A leucine flanked by a proline and a glycine is the most distinctive residue of this site on UPF0201 protein EYP68_01055, from a Thermoproteota archaeon. It offers a hydrophobic side chain on a loop that follows a run of glutamates, with a second proline-bearing loop nearby. The binder is a helical minibinder of 65 residues. All structures and binding outcomes described here are computed predictions, and none has been measured experimentally.

Target sequence: MSEDRFEVEVETPLYPTESKDAVIRAILNIVPAEIEEIKMIEGNPPLLLLKKRGHEALMKIHHLLRRERILDTARDMLIFSMKRSGMMTLLLHKQAAYLGELRLCTSEEESPLGAIKVRLTFKGDVSLFLDWLTPKTVSGRVQKEVKISELIESKISEGYS

Starting binder: MTKEEKIKKAKELFEIFKEMLGGEYGAPYSLDSIEENPEEFIEAMEENFKRNKKRFEEWKKRKKQ

Backbone model:
Amino acid sequence: MSEDRFEVEVETPLYPTESKDAVIRAILNIVPAEIEEIKMIEGNPPLLLLKKRGHEALMKIHHLLRRERILDTARDMLIFSMKRSGMMTLLLHKQAAYLGELRLCTSEEESPLGAIKVRLTFKGDVSLFLDWLTPKTVSGRVQKEVKISELIESKISEGYS
Amino acid sequence: MTKEEKIKKAKELFEIFKEMLGGEYGAPYSLDSIEENPEEFIEAMEENFKRNKKRFEEWKKRKKQ
Repeated sequence: MSEDRFEVEVETPLYPTESKDAVIRAILNIVPAEIEEIKMIEGNPPLLLLKKRGHEALMKIHHLLRRERILDTARDMLIFSMKRSGMMTLLLHKQAAYLGELRLCTSEEESPLGAIKVRLTFKGDVSLFLDWLTPKTVSGRVQKEVKISELIESKISEGYS
Repeated sequence: MTKEEKIKKAKELFEIFKEMLGGEYGAPYSLDSIEENPEEFIEAMEENFKRNKKRFEEWKKRKKQ
């Protein structure tokens, strides 16, 4: 796809006490995919990993952030994680994801059996990406809507965003 | 402990952990994992309790009310 500008990586531990099918369900509730696209990385504990490209992979997250009314909180988390580690990252409560909810965690301990880490990469203007995914709100209203077409057509700038 | 005794202990620990999480933990555990490696399951569950010690203590307080 010419939309290789977007990448989402989902990672979560699979503890021996958990059902693999249930943890896979939690992942798929956040980023839809075929089950076969989810890989297991051996370790103690093992990790389940899903990597997808294209803006379509982000559409469920885009919807859930609005449904749960957590746009400002998610934006703050993405900016903070980018500043701290250079990678836009959301931490999600695993049990909430299993139930079809998107609930943000400020630390991995808030999720009893580890969090779901969602890492986001965008080649181009990161500020514009954030305005698309997590626009700022005033009194719960999105003030300026960036269309996906604007983002796709935006300039690719190495090292600038 | 025999293997059967370890399996029983593993199941008891898991039921306590589920109750602590208030039923929102809807994912069933794999019985095959318990029966194949009960000692490993017990160690994992003990780590789960350590990881969640603060939550466990808060749950115990709520249960007494």

In the starting model, the binder's first helix rests on target Pro112 and Leu113, and its second meets target Ser19 and Gln95. Its third helix runs from target Pro16 and Thr17 to target Glu109 and Glu110. Each trial mutates the parent, meaning the best design so far, and is compared with it.

With Phe41→Tyr applied in the third helix, predicted binding is enhanced. The ring lies against target Thr17 both before and after, so the contacts do not explain the gain. Tyrosine preserves the aromatic surface and adds a hydroxyl, which may suit a position beside a polar loop. The mutation is carried forward.

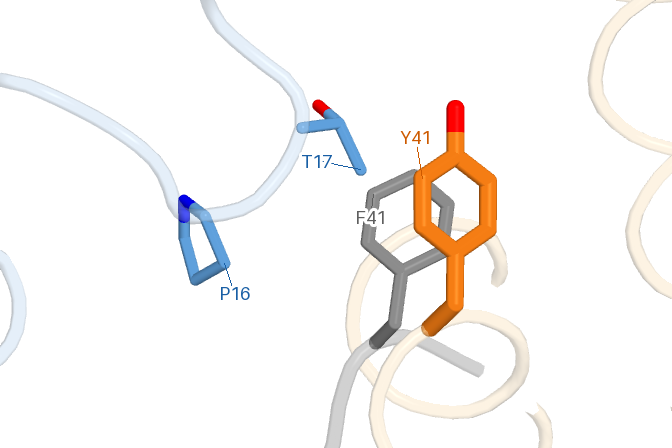
Phe41→Tyr beside target Pro16 and Thr17, with the old side chain in gray, the new one in orange and target residues in blue. Dashes in these pictures mark polar contacts in a single prediction; a bond that most other predictions lack is treated as absent in the text.

Once Leu21→Tyr and Arg51→Phe are introduced together, binding is expected to fall far below that of the parent. Leu21, in the first helix, had rested on target Pro112, and Arg51, in the third, on target Tyr15. The variant cannot be placed reliably on the target. Either rigid ring could fit poorly where a more adaptable side chain stood, and both are discarded.

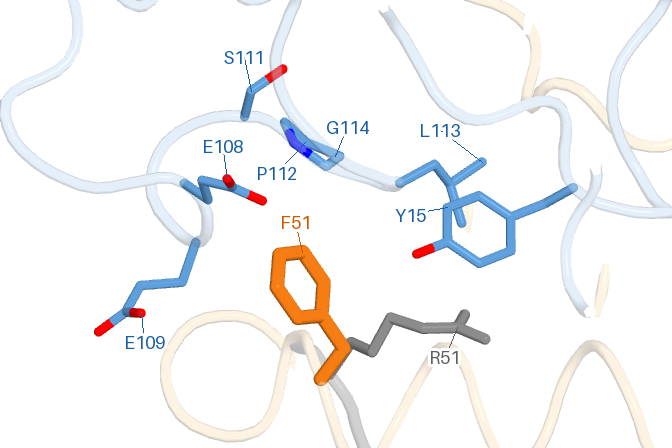
Arg51→Phe, with the variant laid onto the earlier design's pose, near target Tyr15, Glu108, Glu109 and Pro112.

Ser33→Leu with Arg51→Tyr probably leaves the binder attached less tightly, according to the prediction. In this parent, the loop residue Ser33 has no consistent target contact, while Arg51 lies against target Tyr15. The variant's binding mode is again uncertain. Removing a positive charge near the target's glutamates may matter, but its effect cannot be separated from that of enlarging the serine. The parent stands.

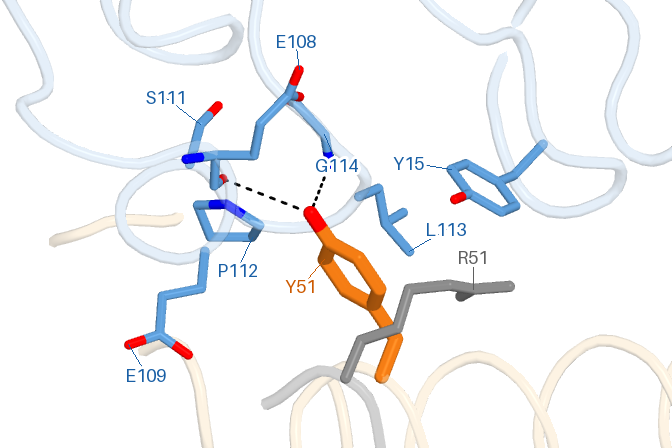
Arg51→Tyr near target Tyr15, Glu108, Glu109 and Pro112.

The next trial evaluates Gly26→Glu with Tyr29→Leu, and the predicted effect on binding is favorable. Position 26, in the second helix, only grazes target Gln95 in either form. In the loop, Leu29 gives up the tyrosine's hydrogen bond and packing with target Gln95 but stays against target Leu113.

Elsewhere, binder Ser30 settles against target Glu18, and binder Ser33 and Glu40 engage target Pro16 through a backbone hydrogen bond and packing, respectively. Binder Arg51 loses its packing on target Tyr15. A smaller hydrophobic residue may let the loop seat more closely, although neither mutation is isolated. Both are kept.

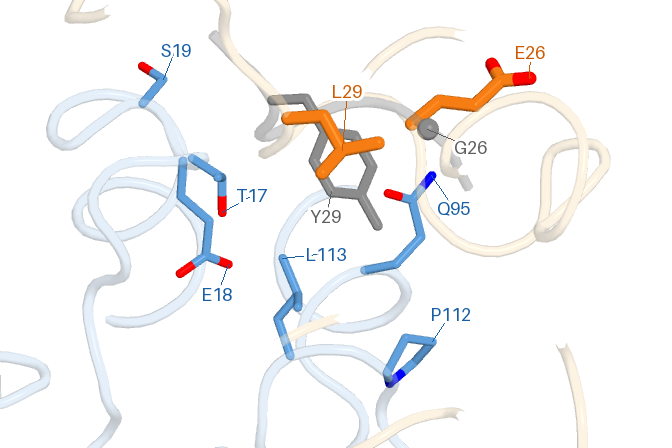
Tyr29→Leu and Gly26→Glu, with target Thr17, Glu18, Gln95 and Leu113.

For Asn52→Gln, in the third helix, the model predicts much weaker binding. Asn52 lies against target Pro112 and hydrogen bonds to its backbone, whereas glutamine only brushes that proline and the adjacent leucine. Binder Tyr41 also loses contact with target Pro16. Since the amide is conserved, the likely cause is reach: an extra methylene carries it out of register with the backbone. Asparagine is retained.

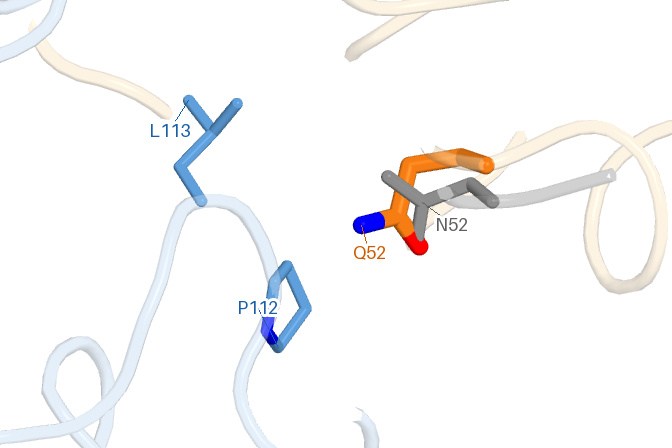
Asn52→Gln beside target Pro112 and Leu113.

Introducing Ser30→Leu and Asn52→Ala is predicted to lower binding sharply. In the parent, Ser30 pairs its backbone with that of target Thr17 and nestles against target Glu18 and Ser19. No dependable complex emerges for the variant. Alanine cannot supply the asparagine's hydrogen bond to target Pro112, and leucine may crowd the paired loops, so either could be responsible. Neither is kept.

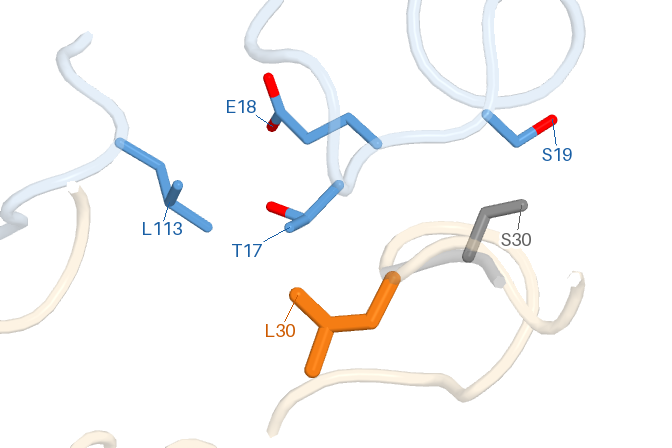
Ser30→Leu beside target Thr17, Glu18, Ser19 and Leu113.

With Ala27→Trp and Arg51→Ser applied, modelled binding is reduced. Ala27, in the second helix, had made a backbone hydrogen bond to target Gln95 and touched target Tyr98. Tryptophan instead spreads over target His93, Gln95 and Pro112, while binder Glu26 takes up Tyr98. Ser51 loses even the arginine's glancing contacts, and binder Asn48 leaves target Leu113. The added aromatic surface apparently does not repay these losses, and the parent is unchanged.

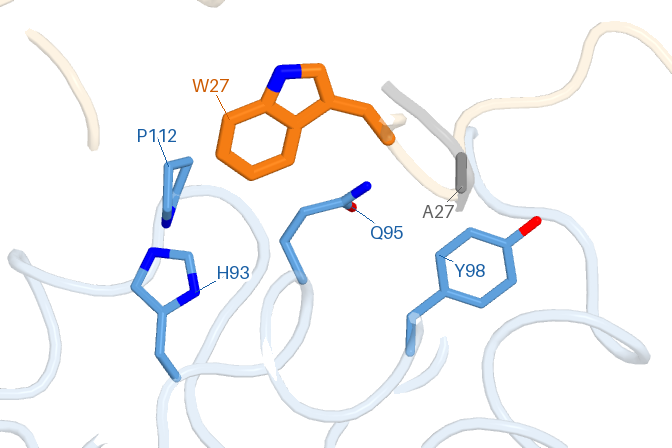
Ala27→Trp among target His93, Gln95, Tyr98 and Pro112.

When Ala27→Gly is combined with Pro28→Leu, binding is expected to increase relative to the parent. Glycine gives up the alanine's hydrogen bond and makes only light contact. Leu28 preserves the proline's backbone pairing with target Ser19 and its contact with target Val23, and extends to target Ala22, Lys94, Gln95, Tyr98 and Leu113.

The binder's Glu24 backbone now bonds to target Gln95, and its Tyr25 packs and hydrogen bonds with target His93, although its Asn48 leaves target Leu113. Leucine appears to fill a largely hydrophobic recess that proline only borders, with glycine perhaps easing the adjustment. The credit belongs to the pair, which is carried forward.

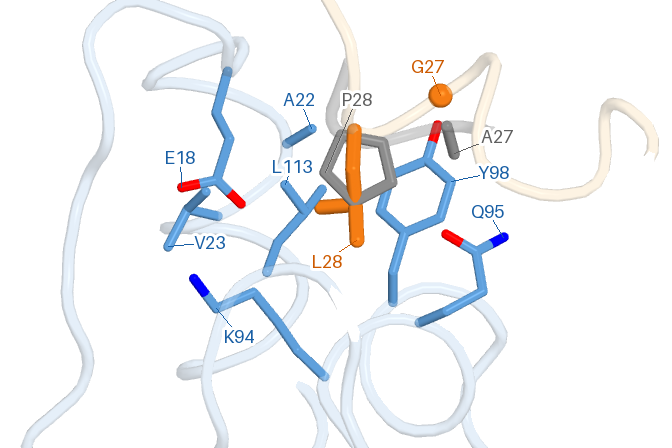
Pro28→Leu and Ala27→Gly, with target Ala22, Val23, Lys94, Gln95, Tyr98 and Leu113.

Ser30→Asp with Asn48→Leu probably leaves the binder far less tightly bound in the model. Asp30 keeps the serine's contacts, but brings a negative charge beside target Glu18. In the third helix, Leu48 trades a hydrogen bond to target Thr17 for packing against target Tyr15, Thr17 and Leu113. Binder Leu29 gains target Thr17, while binder Tyr41 loses target Pro16. Either the charge or the missing bond could contribute, and both mutations are dropped.

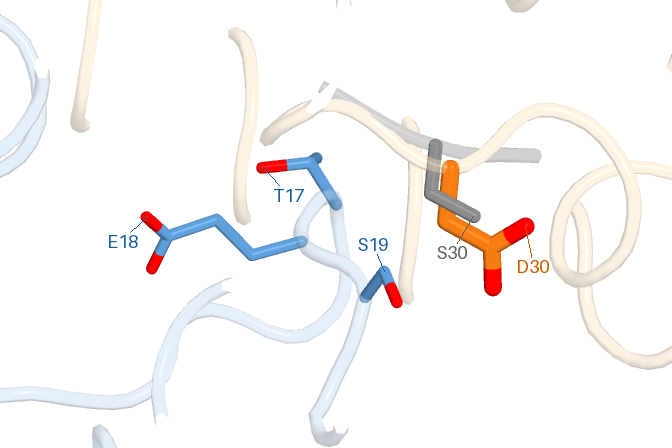
Ser30→Asp beside target Thr17, Glu18 and Ser19.

Ala44→Gly is evaluated together with Asn48→Leu, and the predicted effect is unfavorable. Glycine removes the methyl group resting on target Pro16 and may also destabilize the third helix. Leu48 makes the same exchange of a hydrogen bond for hydrophobic contact as before. A new salt bridge between binder Arg51 and target Glu108 does not rescue the variant, so the parent remains.

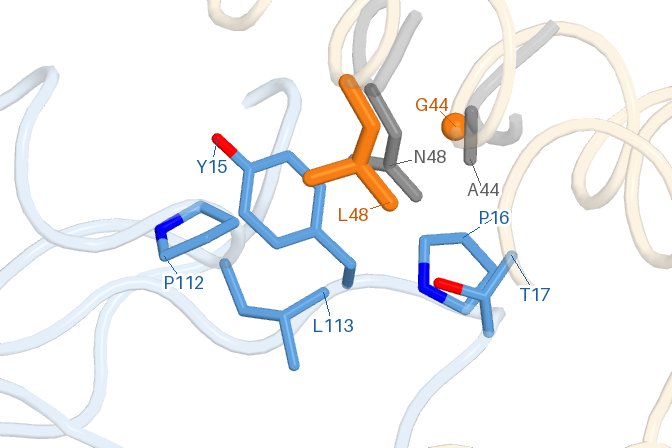
Asn48→Leu and Ala44→Gly, with target Tyr15, Pro16, Thr17 and Leu113.

In the case of Arg55→Val, the prediction is weaker binding. From late in the third helix, arginine reaches across target Pro112 and donates hydrogen bonds to the backbone of target Glu109 and Glu110. Valine makes no lasting contact. It has neither the length nor the donor groups, which plausibly accounts for the loss, and arginine stays.

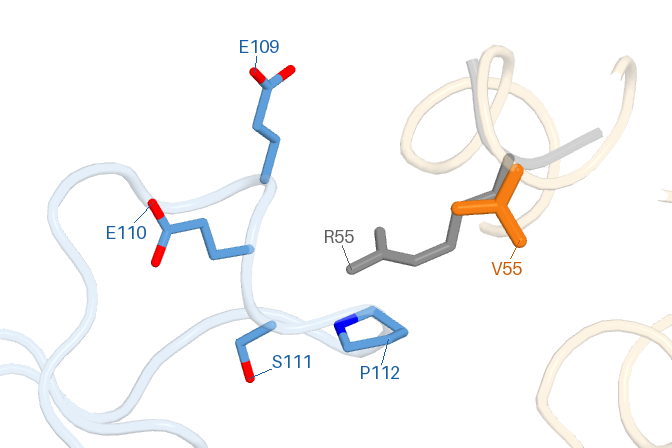
Arg55→Val near target Glu109, Glu110 and Pro112.

Introducing Ser30→Tyr and Asn48→Tyr is expected to weaken binding greatly. Both original residues hydrogen bond to target Thr17, the serine through its backbone. The model finds no convincing placement for the variant, so its contacts cannot be interpreted. Large rings converging on the same threonine may simply lack room. The pair is set aside.

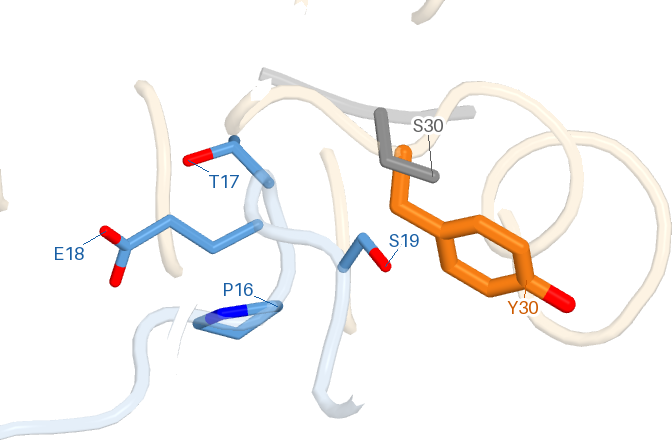
Ser30→Tyr beside target Pro16, Thr17, Glu18 and Ser19.

With Leu29→Phe and Arg55→Lys applied, computed binding is greatly reduced. Phe29 merely skims target Leu113, against which the leucine had packed. Lys55 retains the positive charge but loses the bonds to the backbone of target Glu109 and Glu110, suggesting that the shape of the guanidinium matters. Binder Tyr25 shifts from target His93 to Leu113, which binder Asn48 also gains and binder Leu28 loses. Neither mutation is retained.

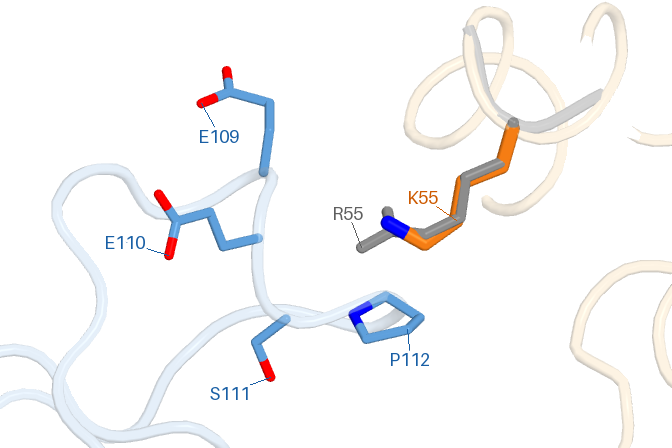
Arg55→Lys near target Glu109, Glu110 and Pro112.

Once Asp32→Asn and Ser33→Tyr are placed in the loop, binding is expected to drop steeply. Position 32 loses only a faint contact with target Ser19, but Tyr33 forfeits the serine's hydrogen bond to the backbone of target Pro16. Binder Glu40 and Tyr41 also leave that proline, and binder Tyr25 loses its bond to target His93. The bulky ring may push the surfaces apart, though it is not tested alone. The parent stands.

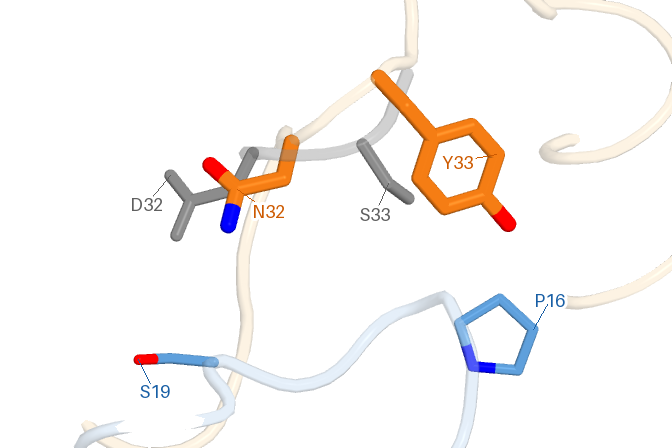
Ser33→Tyr and Asp32→Asn near target Pro16 and Ser19.

Tyr41→Gln with Arg51→Tyr probably loosens binding, as modelled. Gln41 stays on target Thr17 and exchanges packing on target Pro16 for a bond to its backbone. Tyr51 loses this parent's hydrogen bond to target Tyr15, but bonds to the backbone of target Glu108 and Glu109 and lies against target Glu109 and Pro112. Other contacts shift both ways, with the binder's loop losing some of its hold. The contacts give no clear cause, and neither mutation is kept.

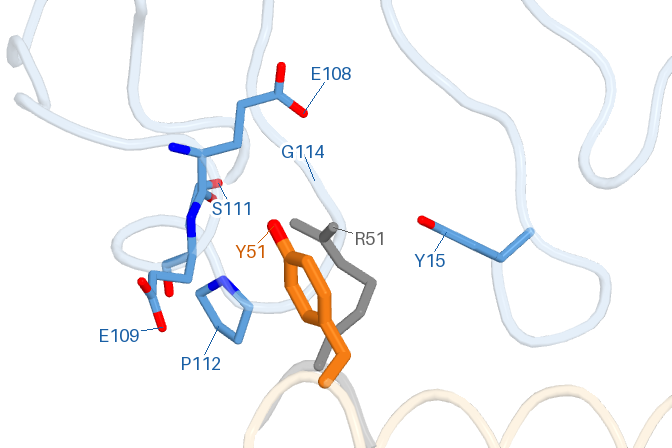
Arg51→Tyr among target Tyr15, Glu108, Glu109 and Pro112.

Ser30→Asp is next evaluated alone, and the predicted effect is strongly unfavorable. Its own contacts are unchanged, yet binder Ser33 and Glu40 release target Pro16, and binder Tyr25 loses its bond to target His93. This mutation therefore suffices for a large loss. Repulsion from target Glu18 may contribute, but the uncharged replacements also fared badly in their pairs, so limited space is the more general inference. Serine is retained.

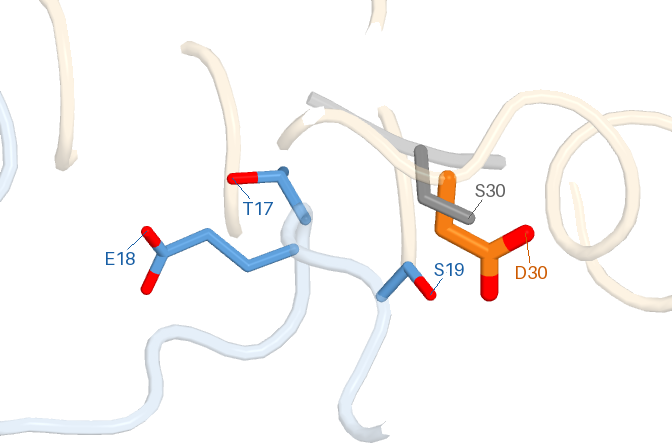
Ser30→Asp on its own, beside target Thr17, Glu18 and Ser19.

For Leu29→Phe alone, the model predicts weaker binding. The ring keeps target Leu113 and adds target Thr17, and binder Arg51 packs against target Tyr15. However, binder Ser33, Glu40 and Tyr41 all lose target Pro16. An aromatic residue here seems to unseat the neighboring interface, consistent with the earlier gain when tyrosine was replaced. The milder loss than with Arg55→Lys suggests that the lysine carried its own cost. Leucine stays.

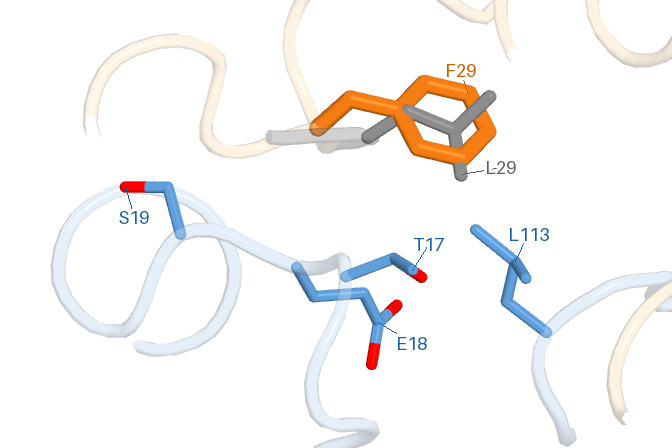
Leu29→Phe beside target Thr17, Glu18, Ser19 and Leu113.

Introducing Phe17→Trp and Ser30→Tyr is predicted to lower binding substantially. In the first helix, Trp17 extends from target Leu113 onto Pro112, while Tyr30 keeps the serine's contacts. Binder Leu29, Asn48 and Arg51 gain packing, but binder Tyr25 leaves target His93 and binder Leu28 leaves target Leu113. The result fits crowding at position 30, although the tryptophan may share responsibility. Both are discarded.

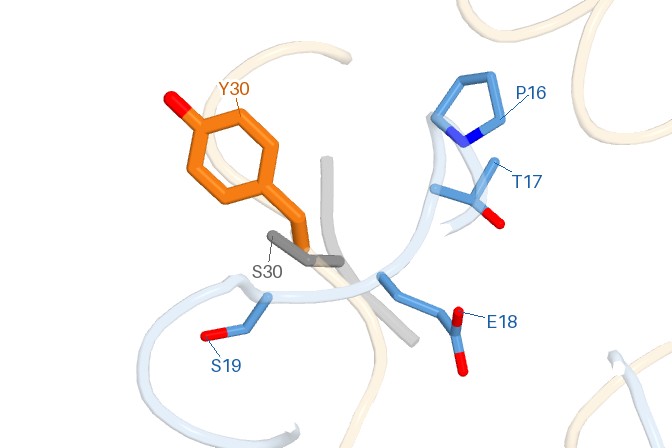
Ser30→Tyr in the variant that also carries Phe17→Trp, beside target Pro16, Thr17, Glu18 and Ser19.

The best design overall carries Gly26→Glu, Ala27→Gly, Pro28→Leu, Tyr29→Leu and Phe41→Tyr. It is predicted to bind far better than the starting design, and its interface is modelled with confidence.

Final binder: MTKEEKIKKAKELFEIFKEMLGGEYEGLLSLDSIEENPEEYIEAMEENFKRNKKRFEEWKKRKKQ

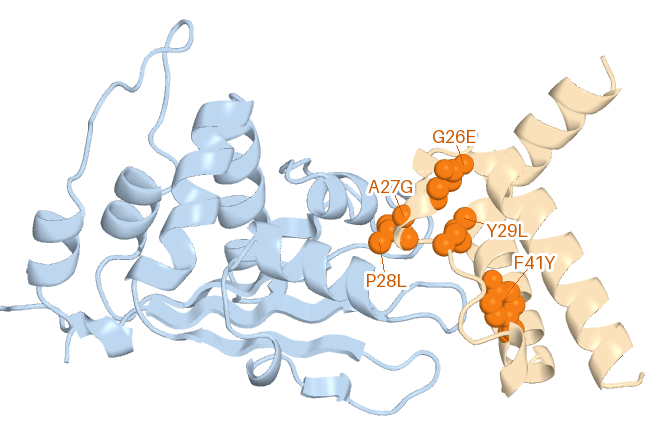
The final complex, with the target in pale blue, the binder in pale orange and side chains that differ from the start as orange spheres.

For this target, the predictions favor hydrophobic side chains gathered around its Leu113 and Pro112, supplied by binder Phe17, Leu21, Leu28 and Leu29. Leu28, accompanied by Gly27, also reaches the recess by target Val23 and Tyr98, while binder Tyr25 covers target His93. Along the target loop from Pro16 to Ser19, they favor backbone pairing from binder positions 28 and 30, small serines at 30 and 33, alanine at 44 and tyrosine at 41.

The third helix is best served in the models by polar groups of the appropriate reach: Asn48 for target Thr17, Asn52 for the backbone of target Pro112, and Arg51 and Arg55 for the backbone of the target's glutamate run. The evidence is most direct at 52 and 55, since 48 and 51 are only ever mutated in pairs. The predictions argue against a larger or acidic residue at 30, an aromatic ring at 29, a longer amide at 52 and a short side chain at 55, and they give no support to trading these hydrogen bonds for additional bulk.